The target is the bacterial large ribosomal subunit protein uL18.

Target sequence: MISKVEKKVERDLKRKKRVRKDIFGLPDRPRVSVYKSNKYFYAQAIDDVRGITLSAVSSISKEHGKKLGDTTEDAKVLGKMMAEKLISKGITRIVFDRNFYMYHGVIKAFADTMRENGIQF

Starting nanobody, numbered sequentially along the chain: QVQLVEYGGGSVQAGGYLRLSCVASGSIFDYLNMGWYRQAPGKERELVASIRGGGRTNYADSVKGRFTISRDNAKNTVYLQMNSLKPEDTAVYYCAAMDINSPEEDYWGQGTQVTVSS

In silico complex, binder last:
């Protein structure tokens, strides 16, 4: 059951979407947003209608069983993990929000790996 | 194909101001996330300010409170108002665009020189 607050958030986001064009995640086509620091990389698949994270991967998460940083090889591991999580939820299409990171290195490696593992964008 | 042309660079004294503009063509401007980057001699190109199609902005810490990015969608133009300029702001300033429908592509203007003398 969706709470009263969650229903209001959904309504507000839908109204905002109708007025402005921006990268916007839907439940069946979420926004995959990335963050990169000097040592770490992480990404979230976001349903902007409800304001919730559907899946997330992080170089510091223990679920991959390794200590990962911010290298291109680490981004490939995380890209595969994100793709598998999304597919397990029946999601094969996303909108990719690289913020303002240039499309090379870690960002490109993450995105390319998701595509190689069945994610369309 | 997105084409970007910068205007408004020049030389000013420290404490002065400049306004850069960048006119975009070749795509629907509302789908363009726009940014200003700069590159000083011997340094890597760095993000200065960005503005999404919906208007959300972001700023480098070094320019917060001094620079303002804005966009005029009717004129396909993004602006950078630079106040309280410092010698450290001296750089070539580049307009950049990302079409949200083509996330693999980075589009760049030719750059415009900003020189701040002490």
């Amino acid at each position: 059951m969706i709470s009263k607050v969650e229903k209001k958030v959904e309504r507000d986001l839908k109204r905002k979407k109708r007025v402005r064009k921006d990268i916007f995640g839907l439940p069946d086509r979420p926004r995959v947003s990335v963050y990169k620091s000097n040592k770490y990389f992480y990404a979230q698949a976001i349903d902007d209608v409800r304001g919730i994270t559907l899946s997330a991967v992080s170089s510091i998460s223990k679920e991959h069983g390794k200590k990962l940083g911010d290298t291109t090889e680490d981004a490939k591991v995380l890209g595969k993990m994100m793709a598998e999580k999304l597919i397990s939820k029946g999601i094969t299409r996303i909108v990719f929000d690289r913020n303002f990171y240039m499309y090379h290195g870690v960002i490109k490696a993450f995105a390319d790996t998701m595509r190689e593992n069945g994610i369309q964008f | 194909q997105v084409q970007l042309v910068e205007y408004g660079g020049g030389s000013v004294q420290a404490g002065g101001y400049l306004r850069l503009s960048c006119v975009a063509s070749g795509s629907i401007f509302d789908y363009l996330n726009m940014g200003w980057y700069r590159q000083a001699p011997g340094k890597e190109r760095e993000l200065v300010a960005s503005i999404r199609g919906g208007g959300r902005t972001n700023y480098a810490d070094s320019v917060k409170g001094r620079f303002t990015i804005s966009r005029d969608n009717a004129k396909n133009t993004v602006y950078l108002q630079m106040n309280s300029l410092k010698p450290e702001d001296t750089a070539v300033y580049y307009c950049a665009a990302m079409d949200i429908n083509s996330p693999e592509e980075d589009y760049w203007g030719q750059g415009t020189q900003v020189t701040v003398s002490s």

All structures and effects described here come from computational predictions of the interface, not from measurements.

The first trial combines R52G and G54L in the binder's CDR2. R52 forms a salt bridge with target D97, hydrogen-bonds to N99 and lies against F100, while G54 grazes the target's R20–D22 loop. The variant is predicted to bind far less tightly than the starting design. No reliable complex emerges. Glycine cannot replace any of arginine's side-chain interactions, a plausible cause, although leucine may contribute.

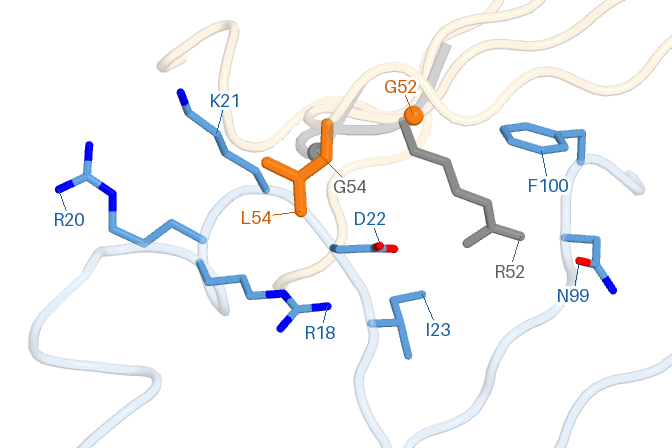
R52G and G54L near target K21, D22, N99 and F100, with old side chains gray, new ones orange and target residues blue. Only one of the repeated predictions is pictured each time, with dashes for its possible hydrogen bonds; a bond that most other predictions lack is treated as absent in the text.

Trial 2 pairs M34V with D106I. M34 only brushes target F100, whereas D106, in CDR3, forms a salt bridge with target R98, touches M102 and hydrogen-bonds to the Y103 backbone. Predicted affinity is severely compromised. The binder finds no dependable placement, perhaps because isoleucine offers neither a charge nor a hydrogen-bond acceptor.

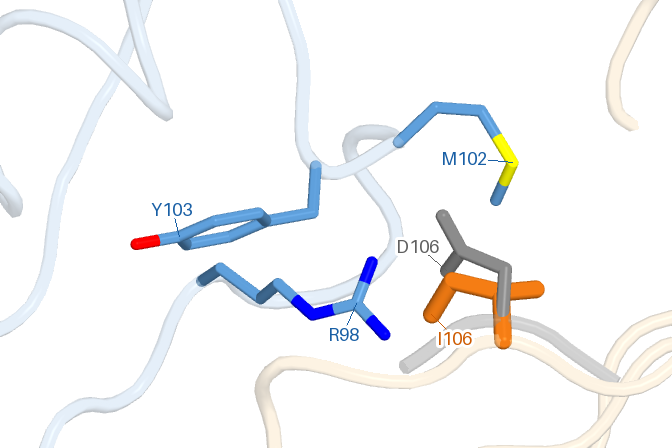
D106I laid onto the earlier design's pose, beside target R98, M102 and Y103.

Trial 3 makes I51L, at a residue that hardly reaches target F100, and R52N, at the partner of target D97. Modelled binding goes down sharply, and no convincing complex forms. Asparagine can hydrogen-bond, but it probably lacks the reach and charge needed here.

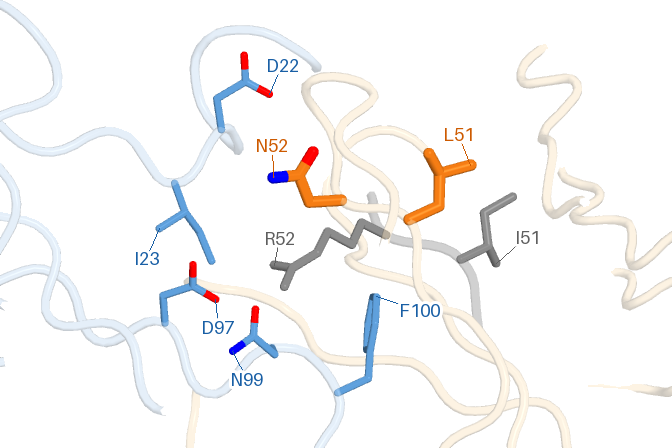
R52N and I51L with target D97, N99 and F100.

Trial 4 tests S50R alone, replacing a small CDR2 residue that rests against target F100. Should the binder carry it, affinity is expected to fall steeply. The binding arrangement becomes uncertain, suggesting that a long, charged side chain does not fit beside this ring.

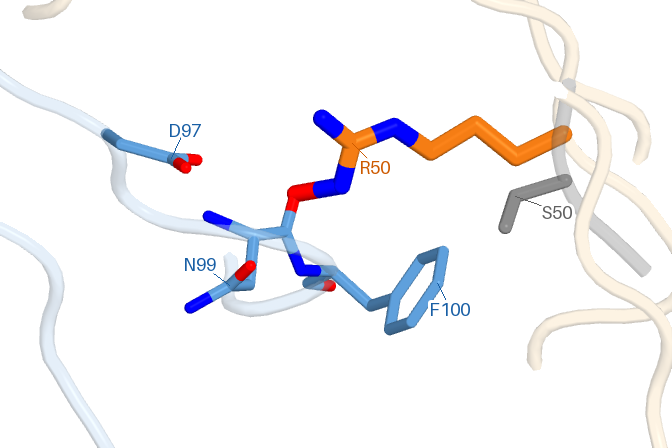
S50R near target D97, N99 and F100.

Trial 5 combines R52N with E104D. Binder E104 lies against target Y103 and forms a salt bridge with R115. This variant is predicted to bind much less tightly than the best design so far, still the original. Again there is no credible complex. All three variants lacking R52 share this result, which implicates the arginine without isolating it.

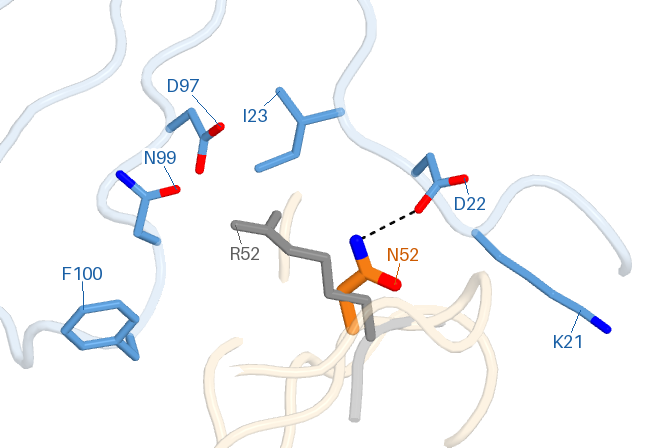
R52N near target D97, N99 and F100.

In trial 6, D106Y alone replaces the aspartate that engages target R98 and the Y103 backbone. Computed affinity is greatly reduced, with no trustworthy placement of the binder. The site appears to need a compact acid, for which a neutral aromatic ring is a poor substitute.

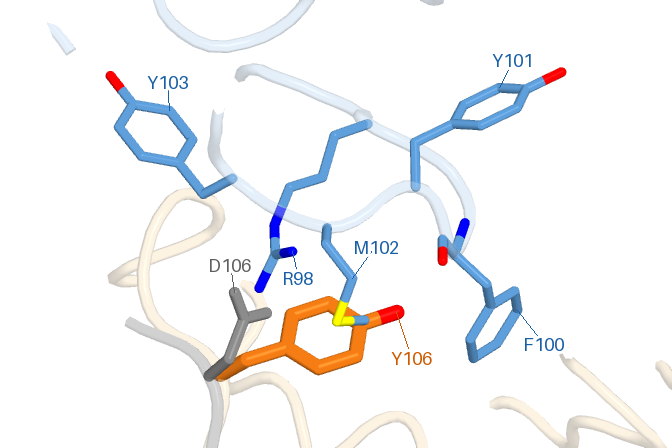
D106Y laid onto the earlier design's pose, beside target R98, M102 and Y103.

Trial 7 introduces Y31W in CDR1 and M98Y in CDR3. The old residues rest against target K21 and R98, respectively. Predicted binding goes up greatly, and both substitutions are carried forward. W31 only skims target R20, but binder Y98 contacts target R98 and N99 and hydrogen-bonds to the N99 backbone. Binder P103 also settles against target R98, while binder E105 loses its backbone bond to it. Tyrosine's combination of ring and hydroxyl may explain the gain, though the two substitutions are not separated.

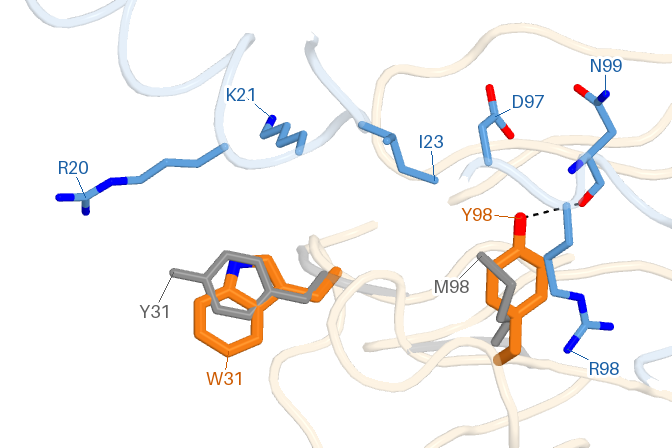
M98Y and Y31W with target R20, K21, R98 and N99.

Trial 8 makes P103M and E104T. Binder P103 touches target F96 and R98, bonding to the latter through its backbone, and E104 pairs with target R115. With these substitutions, affinity is expected to fall. M103 keeps the backbone bond but trades packing on target R98 for F121, and T104 touches only target Y103. Binder G54 also loses a bond to target D22. Giving up the R115 contact and proline's rigidity could both be costly.

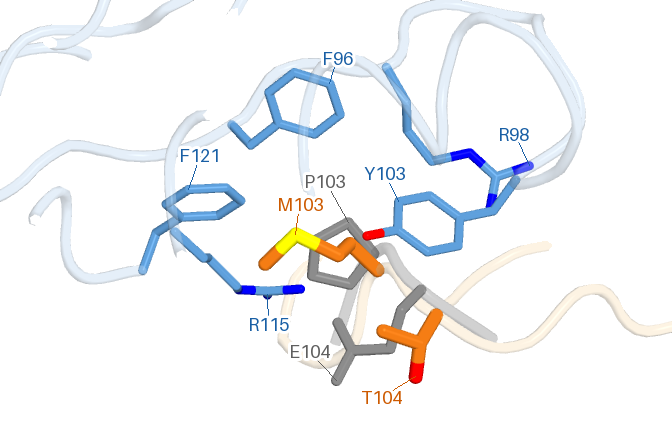
P103M and E104T with target F96, R98, Y103, R115 and F121.

Trial 9 joins G54V, at a glycine whose backbone hydrogen-bonds to target D22, with E104D, at the partner of target R115. The variant is predicted to bind about as tightly as the best design so far and is not kept. V54 rests against target K21 and D22, D104 preserves glutamate's contacts, and binder E105 regains its bond to target R98. The shorter acid seems adequate, which further implicates R52N in trial 5.

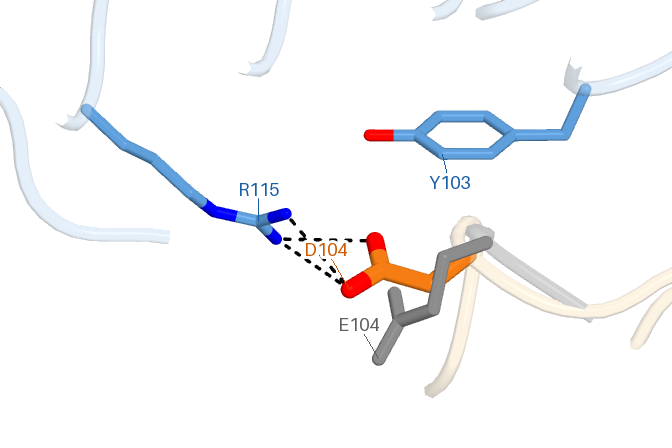
E104D beside target Y103 and R115.

Trial 10 tests I51K, on the fringe of target F100, with P103D, at the proline against target F96 and R98. Predicted affinity is badly compromised, and no reliable complex forms. Both substitutions put charge in place of a nonpolar side chain, so either could disturb the binder's fold or its fit.

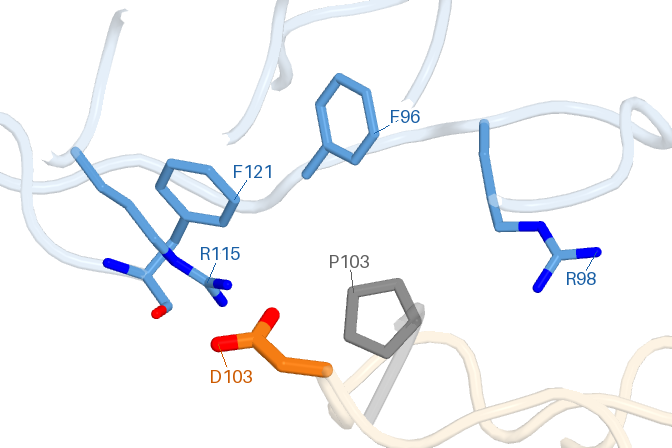
P103D laid onto the earlier design's pose, near target F96, R98, R115 and F121.

Trial 11 makes D30P at a CDR1 residue that leans on target K21. Modelled binding goes up, and the substitution is retained. Proline itself scarcely meets K21, but binder D99 gains a salt bridge with target R18. The benefit is probably indirect, with proline restricting the loop's shape and helping to position nearby residues.

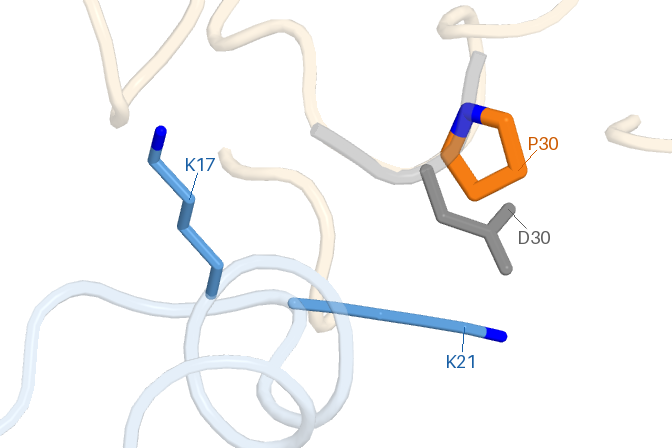
D30P near target K17 and K21.

Trial 12 combines W31F and N101T. Binder W31 now lies against target R18 and hydrogen-bonds to the R18 and R20 backbones. Binder N101 contacts target K17 and R18 and bonds to the K17 backbone. Should the binder carry both substitutions, its affinity is expected to fall. F31 touches target V19, R20 and K21 but lacks tryptophan's hydrogen-bond donor, and T101 makes no lasting contact. Binder I28 and D99 also lose target R18. The missing polar interactions are a likely cause.

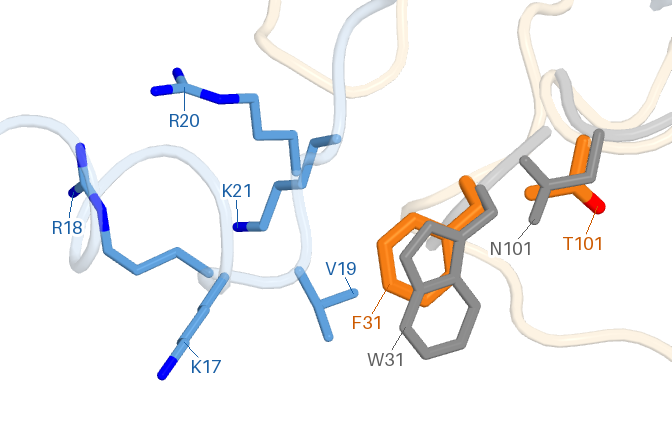
W31F and N101T along target K17 to K21.

Trial 13 pairs P30E, at the proline grazing target K21, with W31Y, at the tryptophan bonded to the target backbone. The variant is predicted to bind less tightly than the best design so far. E30 rests on target K21 without a salt bridge, Y31 only brushes target R20, and binder I28 and D99 again lose target R18. Proline and tryptophan may together suit this stretch better.

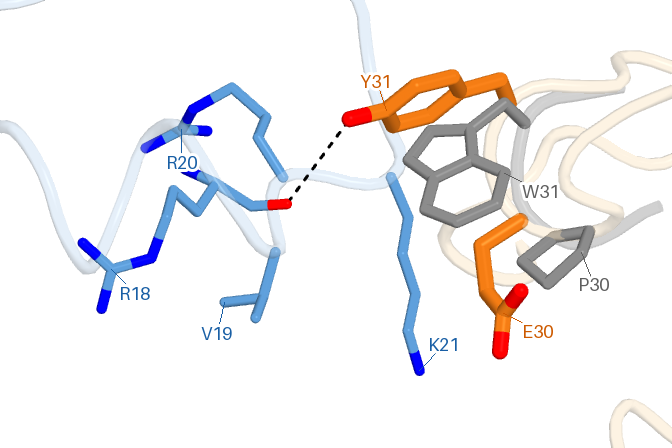
W31Y and P30E along target R18 to K21.

Trial 14 makes G53T, close to target K21 and D22, and D106E, at the partner of target R98 and Y103. Computed affinity is greatly reduced. Yet E106 keeps both polar interactions, and T53 adds a hydrogen bond to the target K21 backbone. Binder I28 and W31 lose their hold on target R18, so either longer side chain may shift the binder, but the local contacts do not explain so large a drop.

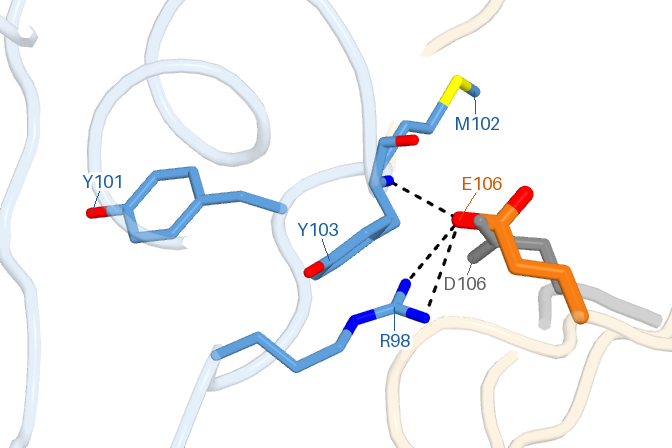
D106E with target R98, M102 and Y103.

Trial 15 tests Y98I alone, removing the binder tyrosine that contacts target R98 and bonds to the N99 backbone. Predicted binding goes down sharply. Isoleucine touches target R98 and F100 but cannot make that bond. Binder P103 loses its packing on target R98, and binder I28 and D99 lose target R18. Nonpolar bulk alone appears insufficient here.

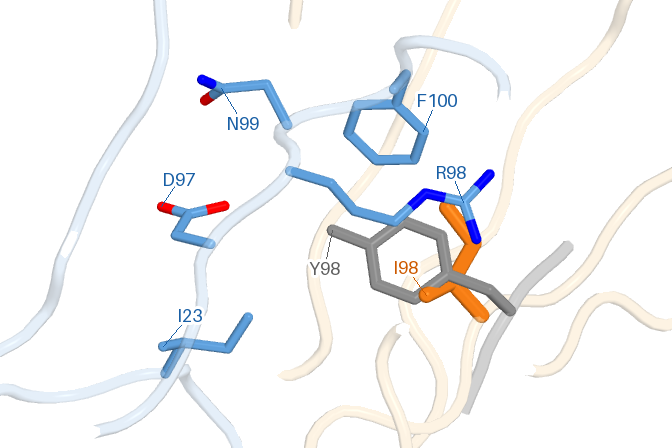
Y98I with target R98, N99 and F100.

Trial 16 combines W31F and Y98H, replacing the residues bonded to the backbone of target R18 and R20, and of N99, respectively. With this pair, affinity is expected to fall steeply. F31 rests on target R20 and K21, and H98 only on target R98. Neither makes a hydrogen bond, and binder I28 and D99 lose target R18. Histidine is probably too short to stand in for tyrosine.

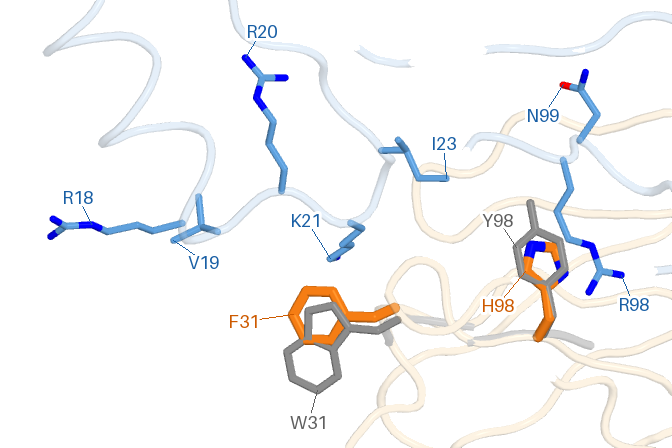
W31F and Y98H with target R18, R20, K21, R98 and N99.

Trial 17 introduces S50G, beside target F100, and E104W, at the glutamate contacting target Y103 and R115. The variant is predicted to bind more tightly than the best design so far, and both substitutions are kept. W104 spreads across target F96, Y103, R115 and F121. G50 hardly touches target F100, but binder N58 now meets that ring. Broad aromatic packing plausibly outweighs the lost R115 salt bridge and the loss of R18 contacts by binder I28, W31 and D99, though glycine may share the credit.

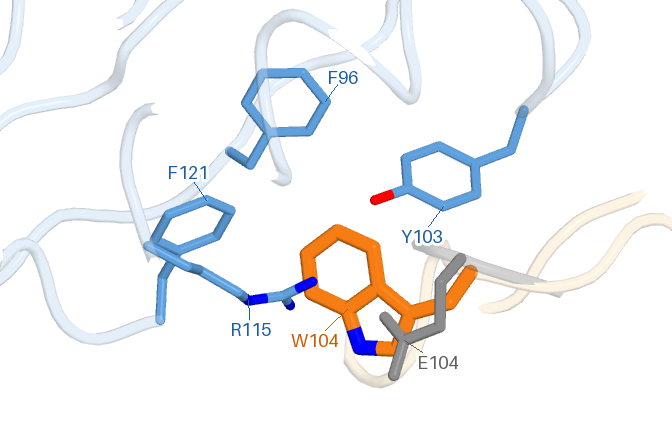
E104W among target F96, Y103, R115 and F121.

Trial 18 tests G54A at the glycine whose backbone bonds to target D22. Predicted affinity is essentially unaltered, so glycine stays. A54 bonds to the target K21 backbone instead, and binder E105 regains its backbone bond to target R98. As with valine, a modest side chain seems tolerated without benefit.

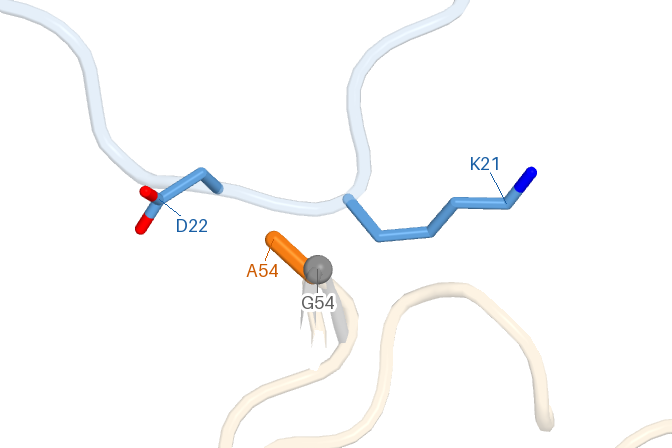
G54A beside target K21 and D22.

The best design overall carries D30P, Y31W, S50G, M98Y and E104W. It forms a confidently modelled complex and is predicted to bind far more tightly than the start.

Final sequence: QVQLVEYGGGSVQAGGYLRLSCVASGSIFPWLNMGWYRQAPGKERELVAGIRGGGRTNYADSVKGRFTISRDNAKNTVYLQMNSLKPEDTAVYYCAAYDINSPWEDYWGQGTQVTVSS

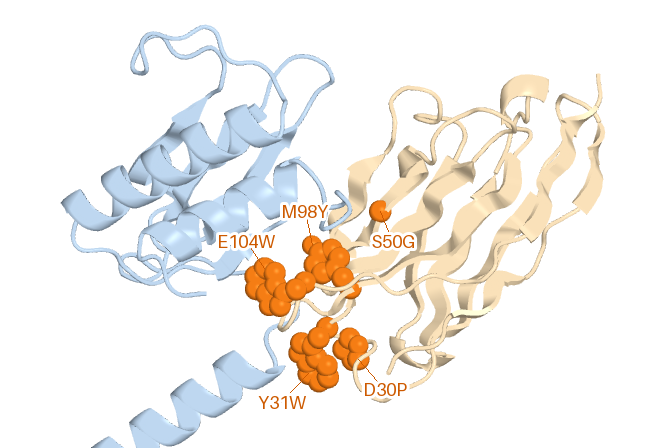
The whole final complex, with the target pale blue, the binder pale orange and side chains that differ from the start as orange spheres.

The predictions favor a binder that grips the target's D97–Y103 stretch with arginine at binder position 52, aspartate at 106 and tyrosine at 98, supplying two salt bridges and hydrogen bonds to the target backbone. Binder Y37, R45, L47, N58 and W108 provide surfaces for target F100 and M102, and position 50 should stay small. Tryptophan at 104 suits the target's aromatic patch beside R115, with proline retained at 103. Along the target's R20–I23 loop, the models prefer binder P30 and W31, supported by I100, while position 54 tolerates alanine or valine. They disfavor removing R52, replacing D106 or Y98, crowding position 50, and exchanging W31 for a smaller ring, although several of these preferences rest on paired substitutions.